# A helical minibinder against an IS21 family transposase

A phenylalanine, presented on a helix among aliphatic side chains, marked the chosen site on the target, an IS21 family transposase from Alphaproteobacteria. An 85-residue minibinder was varied against this site. All structures and binding effects described here were computed, and none was measured.

Target sequence: MPGRHVTDQQMRLFMTLRQTHSTPVAAAKAGISQATGYRLQADPTLPSQKKIARSRRRPDPLADIFDTEVVPLLRSSPGIRPVAVYEELMRRHPDLGTGLGRTLERRMRARKAEQS

Starting binder sequence: SLEEAVNVVEIVIMFAERFKMPPKTVLRMIDSLIDLYEDDPNMLSTLREMRSRLEQIKDMSPPRRQEFIDFLDGKVAELEAALNQ

Structure prediction before any mutation:
């Protein structure tokens, strides 16, 4: 499965079309959104090359867990609830701690009371 | 979808509040969500608003973190009101 909606081919086509068309028109012809077109114009780095730059970041274990575990859960299970994400993370990484935090715990209790 | 938007904002609340994350870590998480939802204009609008608000915070001191959490909590309430209509 492609991990992103913009491919190197789409970006190259967009950049070529931008030489003779406005950003909205070039984006439409390349099969990408106008928002994506403006983003690519500001940062023309190919998607495949962005993966290399990202790997040079300072290590950040929680951000890595988010990228490699939470994002895939959201992708594969669009309706997944935050408590399910939290419980799965705690199962995989029990050292991350306990509890959802005050704000989310308050919301969960309010929702349970409404259901009962 | 509005349901997904509620879930996504609450996940960010969980990470920012529970784990006391530095702003750069939360920013990276929001950017990953922007990549994931790039074909959902309503989600992108919400995520970009969250990103902009986070960039205004120069550090993640307890008062600044609480300001950000309160902002996100307000976004959840807003989205839930729309979802339940």
């Amino acid at each position: 499965m492609p991990g992103r909606h913009v491919t190197d081919q789409q970006m190259r086509l967009f950049m070529t079309l931008r030489q003779t068309h406005s950003t909205p028109v070039a984006a439409a012809k390349a099969g990408i959104s106008q928002a994506t077109g403006y983003r690519l114009q500001a940062d023309p780095t190919l998607p495949s090359q962005k993966k290399i730059a990202r790997s040079r970041r300072r290590p950040d274990p929680l951000a890595d867990i988010f990228d490699t575990e939470v994002v895939p859960l959201l992708r594969s299970s669009p309706g997944i609830r935050p408590v399910a994400v939290y419980e799965e993370l705690m199962r995989r990484h029990p050292d991350l701690g306990t509890g959802l935090g005050r704000t989310l715990e308050r919301r969960m209790r309010a929702r349970k009371a409404e259901q009962s | 979808s509005l349901e997904e938007a509620v879930n996504v904002v609450e996940i960010v609340i969980m990470f920012a509040e529970r784990f006391k994350m530095p702003p750069k870590t939360v920013l990276r998480m929001i950017d990953s969500l922007i990549d994931l939802y790039e074909d959902d204009p309503n989600m992108l609008s919400t995520l970009r608003e969250m990103r902009s608000r986070l960039e205004q915070i120069k550090d993640m001191s307890p008062p600044r973190r609480q300001e950000f959490i309160d902002f996100l909590d307000g976004k959840v309430a807003e989205l839930e009101a729309a979802l339940n209509q």

In the starting model, that phenylalanine, target F66, was contacted by binder F15, M29 and L33. Binder helix 1 ran past target P82 to the glycine-rich loop at G97–G101, helix 2 lay along target D60–R75, and helix 4 faced target R106, R107 and R111. Each round mutated the binder and compared the result with the parent sequence, the best design up to that point.

## The glycine-rich loop and the hydrophobic face

Round 1 combined R18K and K24R. In helix 1, R18 had lain along the target loop, hydrogen-bonding to the backbone of T98 and G99, while K24 in helix 2 had no lasting contact. Swapping in the pair was predicted to give a stronger binder, which became the parent sequence. K18 kept those bonds, added one to target G97 and touched Y86, and binder E17 gained a bond to the target R102 backbone. R24 merely approached the like-charged target R58. Lysine's compact amine may suit the loop's carbonyls, although neither mutation was tested alone.

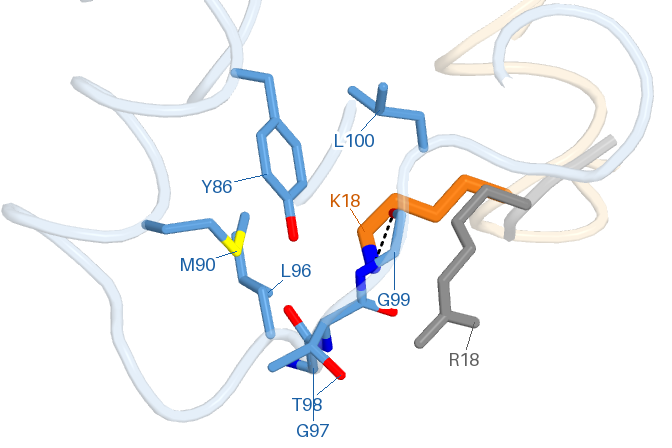
R18K beside target Y86 and G97–L100, with the old side chain in gray, the new one in orange and target residues in blue. These views use one predicted model apiece and draw its polar contacts as dashes; some don't hold up in repeat predictions, and the text doesn't count them.

Round 2 introduced I11Y and L36V. I11 in helix 1 had rested on target P82, and L36 in helix 2 on target V71, L74 and R75. Under these mutations, the modelled interface became much weaker, and the parent sequence stayed. Y11 reached target V70, L74 and V85 as well as P82, but V36 lost L74, the binder shifted, and binder E10 and I13 lost nonpolar contacts. The ring may have wedged helix 1 out of place, or valine may have been too short.

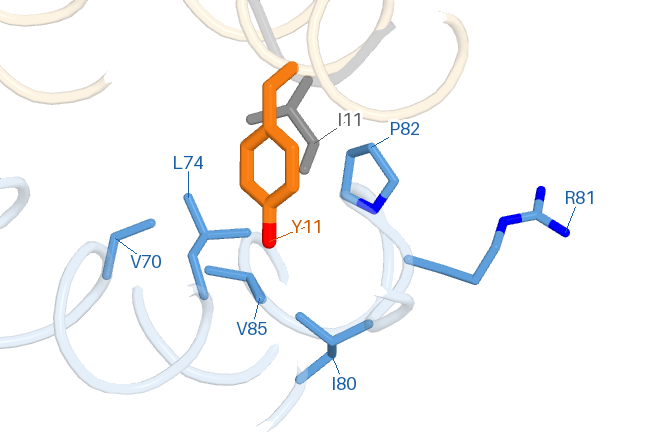
I11Y near target V70, L74, P82 and V85, with the old binder laid onto the new pose.

Round 3 tested K18N and D73E. K18 had bonded to the target's G97–G99 backbone, and D73 in helix 4 had touched target T103 and formed salt bridges with R106 and R107. The predicted effect on binding was unfavorable, and both were dropped. N18 bonded to target G99 and T103 but no longer to G97 or T98, and E73 retained only target R107. Side-chain length plausibly mattered at either position.

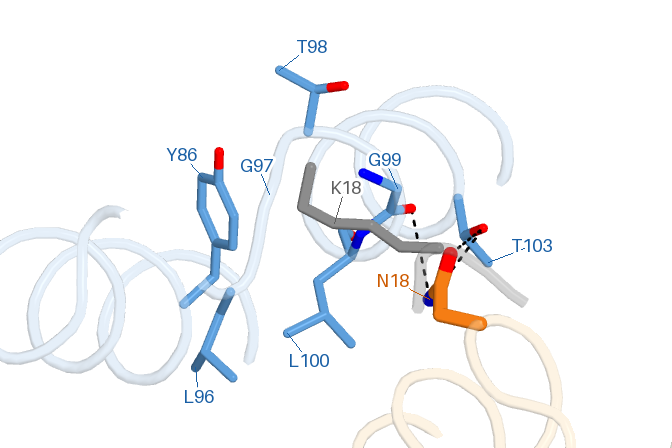
K18N beside target Y86, G97–L100 and T103.

## The T103 helix and the binder's flanks

Round 4 paired E17L with M29K. E17 in helix 1 had hydrogen-bonded to the backbone of target R102 and T103 and to the T103 side chain, and M29 in helix 2 had leaned on target F66. Swapping these in gave a weaker predicted binder, which was not kept. L17 only touched T103, while K29 still met F66 and gained a salt bridge to target D67. A carboxylate suits the exposed backbone amides at the start of a helix, so its loss was a likely cost.

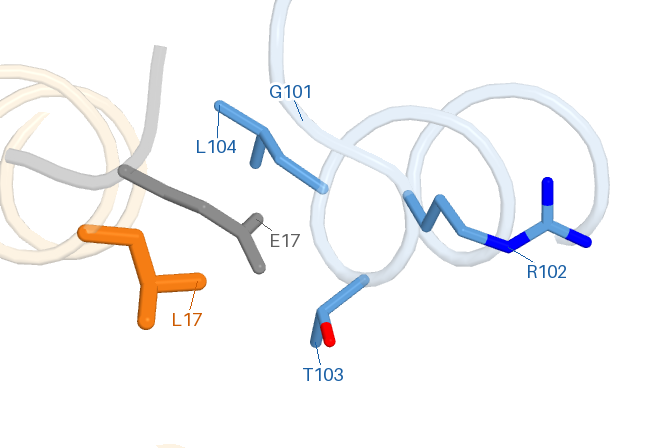
E17L against target G101–L104.

Round 5 made N42D alone, at a helix 3 position with no persistent target contact. Under N42D, the computed interface became neither stronger nor weaker, and the parent sequence was retained. D42 also made no contact, so the added charge probably lay too far away to matter.

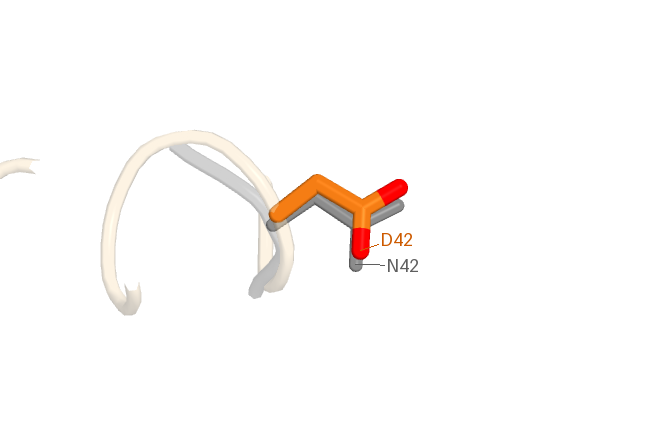
N42D, with no target residue close enough to be drawn.

Round 6 combined E17Y and R28K. E17 had bonded to target R102 and T103, and R28 in helix 2 had touched target A63 and formed salt bridges with D64 and D67. The effect was predicted to be unfavorable, and the pair was discarded. Neither new residue held a contact. Tyrosine presumably could not replace the carboxylate, and lysine may have lacked the reach of arginine's broad guanidinium group.

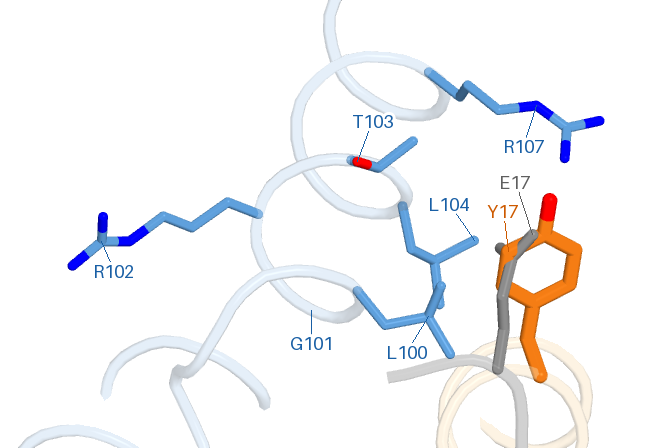
E17Y near target G101–L104 and R107.

Round 7 tested Y37L, in helix 2, where the tyrosine had only grazed target L74. Swapping in leucine left a much weaker binder in the prediction, so Y37 stayed. L37 made no lasting contact, the binder moved, and binder E10, I13 and E17 lost contacts around target R102–L104. So slight a direct contact hardly explained the loss; the tyrosine may instead have braced the binder's own helices.

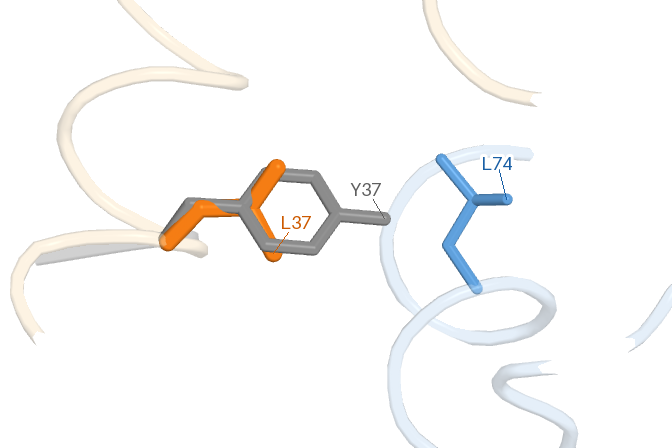
Y37L near target L74.

## The polar rim

Round 8 introduced E3Q in helix 1 and P22R in the following loop, where neither original residue had engaged the target. Under the pair, the predicted interface became stronger, and this design became the parent sequence. Q3 brushed target R81, and R22 took the place of binder R24 near target R58. These contacts did not explain the gain, although later models of this parent sequence showed R22 hydrogen-bonded to target S55.

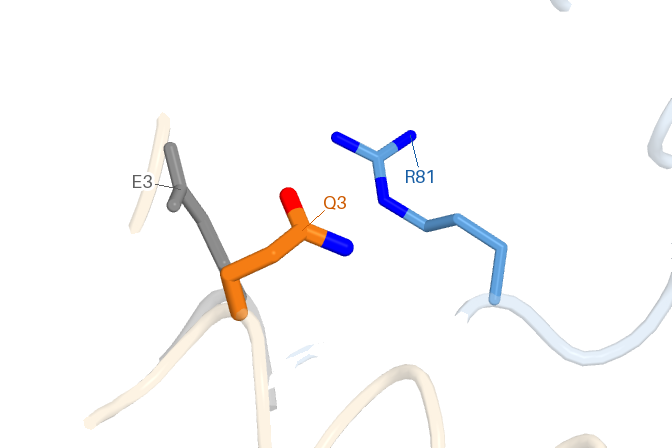
E3Q near target R81.

Round 9 made Q3F and D31Q. Q3 had lightly touched target R81, and D31 in helix 2 had no regular partner. The computed effect was neutral, and neither was adopted. F3 settled against target G79 and R81, while Q31 remained free. Extra nonpolar contact at this edge apparently added little.

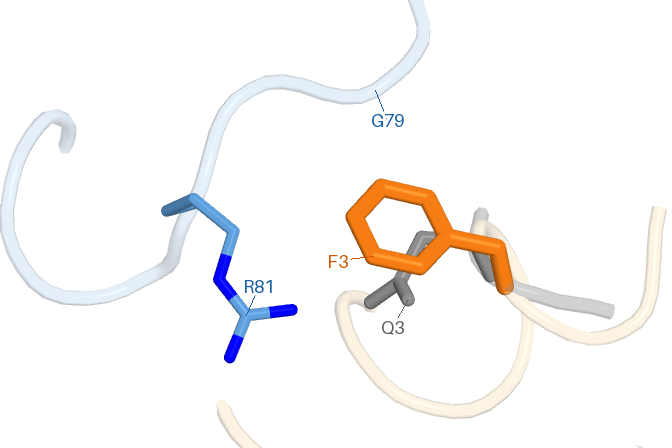
Q3F beside target G79 and R81.

Round 10 tested T25S in helix 2. T25 had hydrogen-bonded to target D60 and pressed against D60 and A63. Swapping in serine was predicted to strengthen binding, and it entered the parent sequence. S25 kept the hydrogen bond and gave up the other contacts. The hydroxyl therefore seemed to be the useful part, and removing the methyl group may have eased a tight fit.

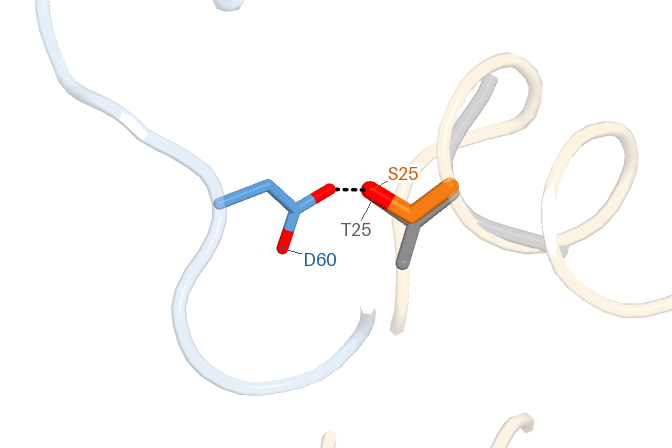
T25S beside target D60, with the old binder laid onto the new pose.

Round 11 paired S32T with D59N. S32 in helix 2 had hydrogen-bonded to target D67, and D59, in a binder loop, had no stable contact. Under these mutations, the modelled interface became weaker, and both were set aside. T32 touched target F66 but lost the D67 bond, binder K18 lost its bond to target G99, and N59 stayed unengaged. As in round 10, a small hydroxyl side chain may have been the better partner for an aspartate.

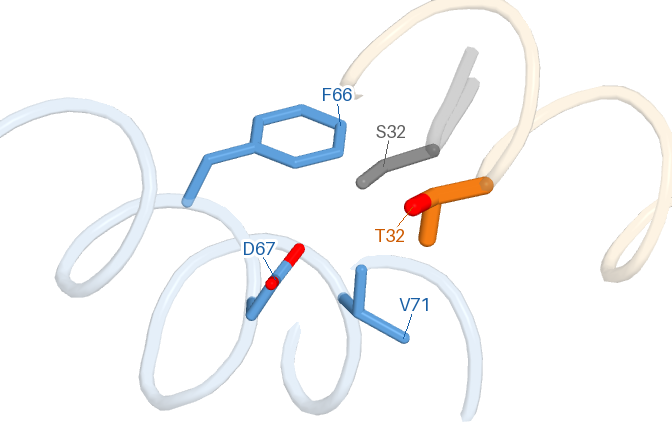
S32T among target F66, D67 and V71.

## Helix 1 and the adjoining loop

Round 12 combined E10M and I13S in helix 1. E10 had contacted target P82 and L104 and formed a salt bridge with R111, and I13 had covered target T103 and L104. The predicted effect was strongly unfavorable, and the parent sequence stood. M10 touched target P82 and M108 without the salt bridge, S13 made no contact, and binder E17 lost target R102. Removing a charge pair and nonpolar cover together probably loosened this stretch.

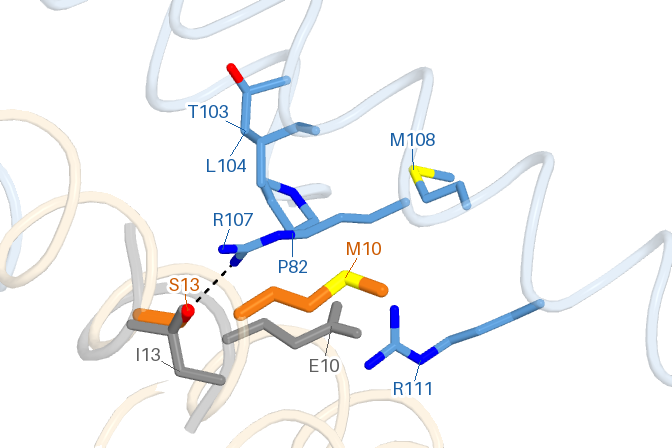
E10M and I13S facing target P82, T103, L104, M108 and R111.

Round 13 made R22Y, replacing the loop arginine that had hydrogen-bonded to target S55. Swapping in tyrosine gave a far weaker predicted binder, so R22 was kept. Y22 found no lasting partner. This suggested that a long, flexible hydrogen-bond donor suited the position, although one lost bond did not fully account for so large a drop.

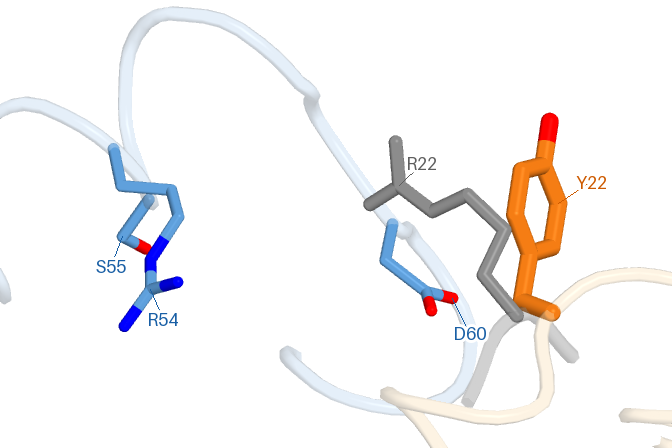
R22Y near target R54, S55 and D60.

Round 14 tested F19M and E80T. F19 in helix 1 had sat against target L62 and L96, and E80 in helix 4 had formed salt bridges with target R107 and R111. Under the pair, the computed interface became much weaker, and neither was carried forward. M19 exchanged target L96 for L100, and T80 made no contact. Either the loss of a rigid ring between leucines or the loss of an acid beside arginines could have been responsible.

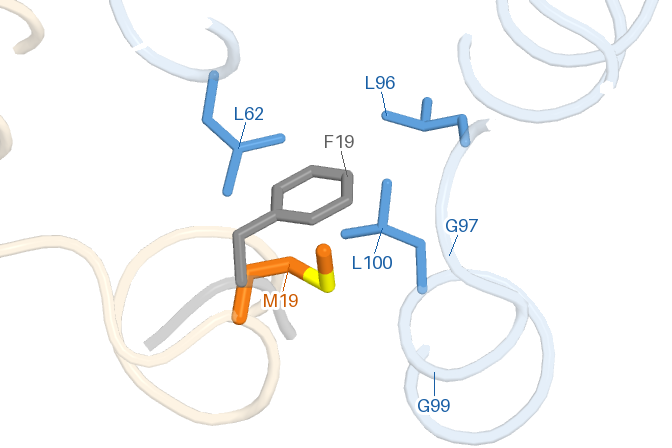
F19M among target L62, L96 and L100.

## Along helix 2

Round 15 introduced R24K and L36E. R24 had no enduring contact, whereas L36 had lain on target V71, L74 and R75. The effect on predicted binding was strongly unfavorable, and the pair was rejected. K24 remained free, and E36 gained a salt bridge to R75 but lost L74. Binder E10 and M14 also lost target L104. The likelier cause was a charge placed on a largely nonpolar patch.

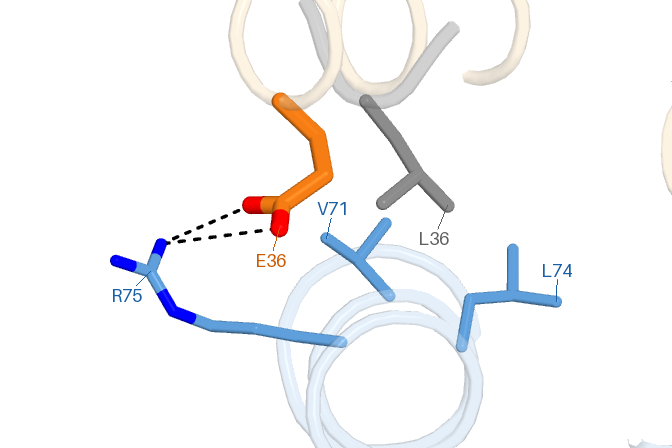
L36E against target V71, L74 and R75.

Round 16 made L36P alone, again replacing the leucine on target V71, L74 and R75. Swapping in proline was predicted to weaken binding, and leucine stayed. P36 kept V71 and R75 but lost L74, as valine and glutamate had. Its shorter reach and its tendency to disturb helices may both have contributed.

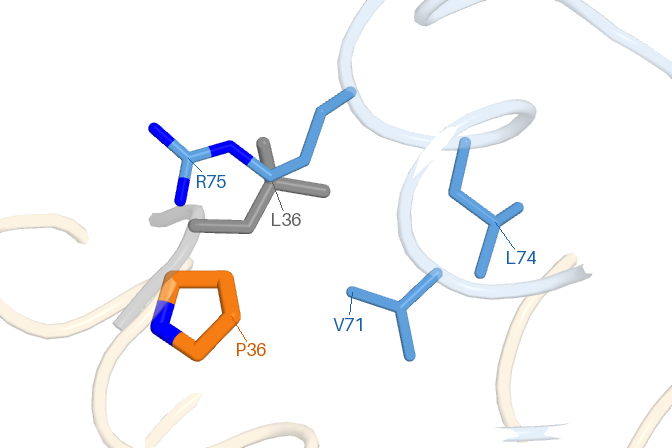
L36P against target V71, L74 and R75.

Round 17 combined E17N and L36F, replacing the glutamate bonded to target R102 and T103 and the leucine on target V71, L74 and R75. Under these mutations, the modelled interface became far weaker, and the parent sequence was unchanged. F36 preserved leucine's contacts, but N17 held none, and binder K18 lost its bond to target G97. Every replacement of E17 had now removed its hydrogen bonds, which pointed to that position, although none was isolated and the bulk of F36 may also have mattered.

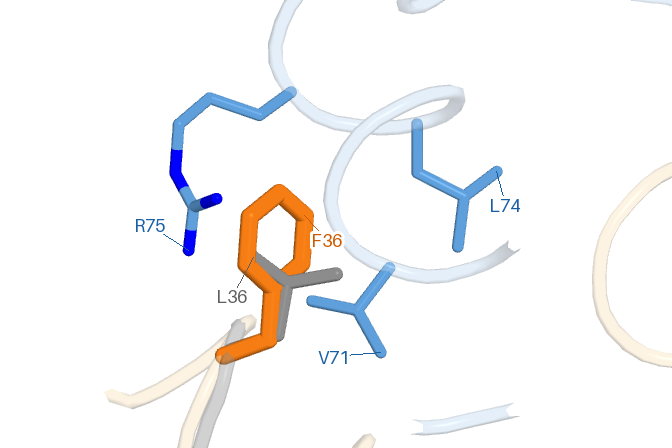
L36F against target V71, L74 and R75, with the old binder laid onto the new pose.

Round 18 tested R24F, where the arginine had no steady partner on the target. The predicted effect was neutral, and R24 was retained. F24 was equally unengaged. This tolerance suggested, without proving it, that the predicted gain in round 1 had come mainly from R18K.

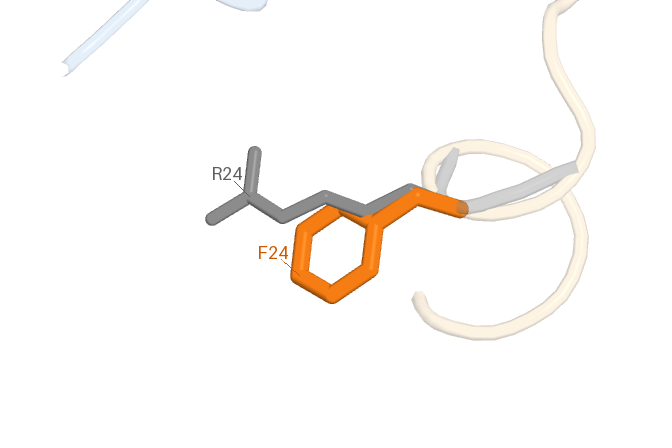
R24F, with the old binder laid onto the new pose and no target residue close enough to be drawn.

## What the target favored

The best design was the parent sequence from round 10, carrying E3Q, R18K, P22R, K24R and T25S. It was predicted to bind far better than the starting design, with a confidently modelled interface.

Final binder sequence: SLQEAVNVVEIVIMFAEKFKMRPRSVLRMIDSLIDLYEDDPNMLSTLREMRSRLEQIKDMSPPRRQEFIDFLDGKVAELEAALNQ

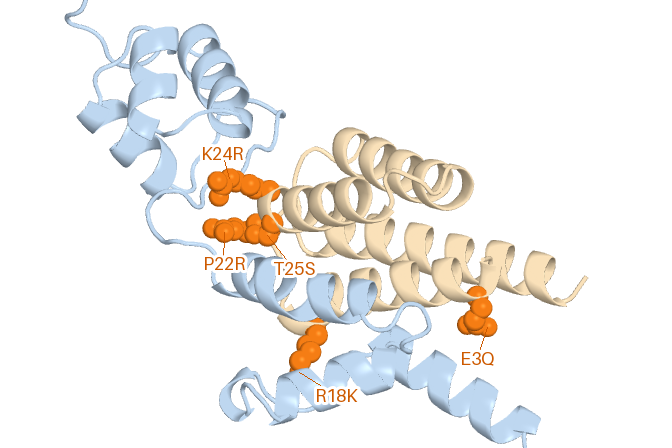
The final complex, with the target in pale blue, the binder in pale orange and the side chains that differ from the start as orange spheres.

The predictions favored a nonpolar center. Binder F15, M29 and L33 surrounded target F66, binder F19 met target L62 and L96, binder I11, I13 and M14 covered the surface from target P82 to L104, and binder L36 reached target L74. F15, M14 and L33 were never varied, so their roles rested on modelled contacts alone.

Around that center, the predictions favored closely matched polar groups: lysine at binder position 18 for the glycine-rich loop, glutamate at 17 for target R102 and T103, and the acids E10, D73 and E80 for the target's arginines. On the other side, they favored binder R22 near target S55, binder R28 for target D64 and D67, and serines at 25 and 32 for target D60 and D67. The evidence was most direct for R22, S25, L36 and Y37, each tested by a single mutation.

Binder positions 3, 24, 31 and 42 appeared tolerant of the changes tried. The predictions argued against removing the interface acids, putting a large ring at 11 or 22, shortening or charging L36, and replacing Y37 with leucine simply because it made so little contact with the target.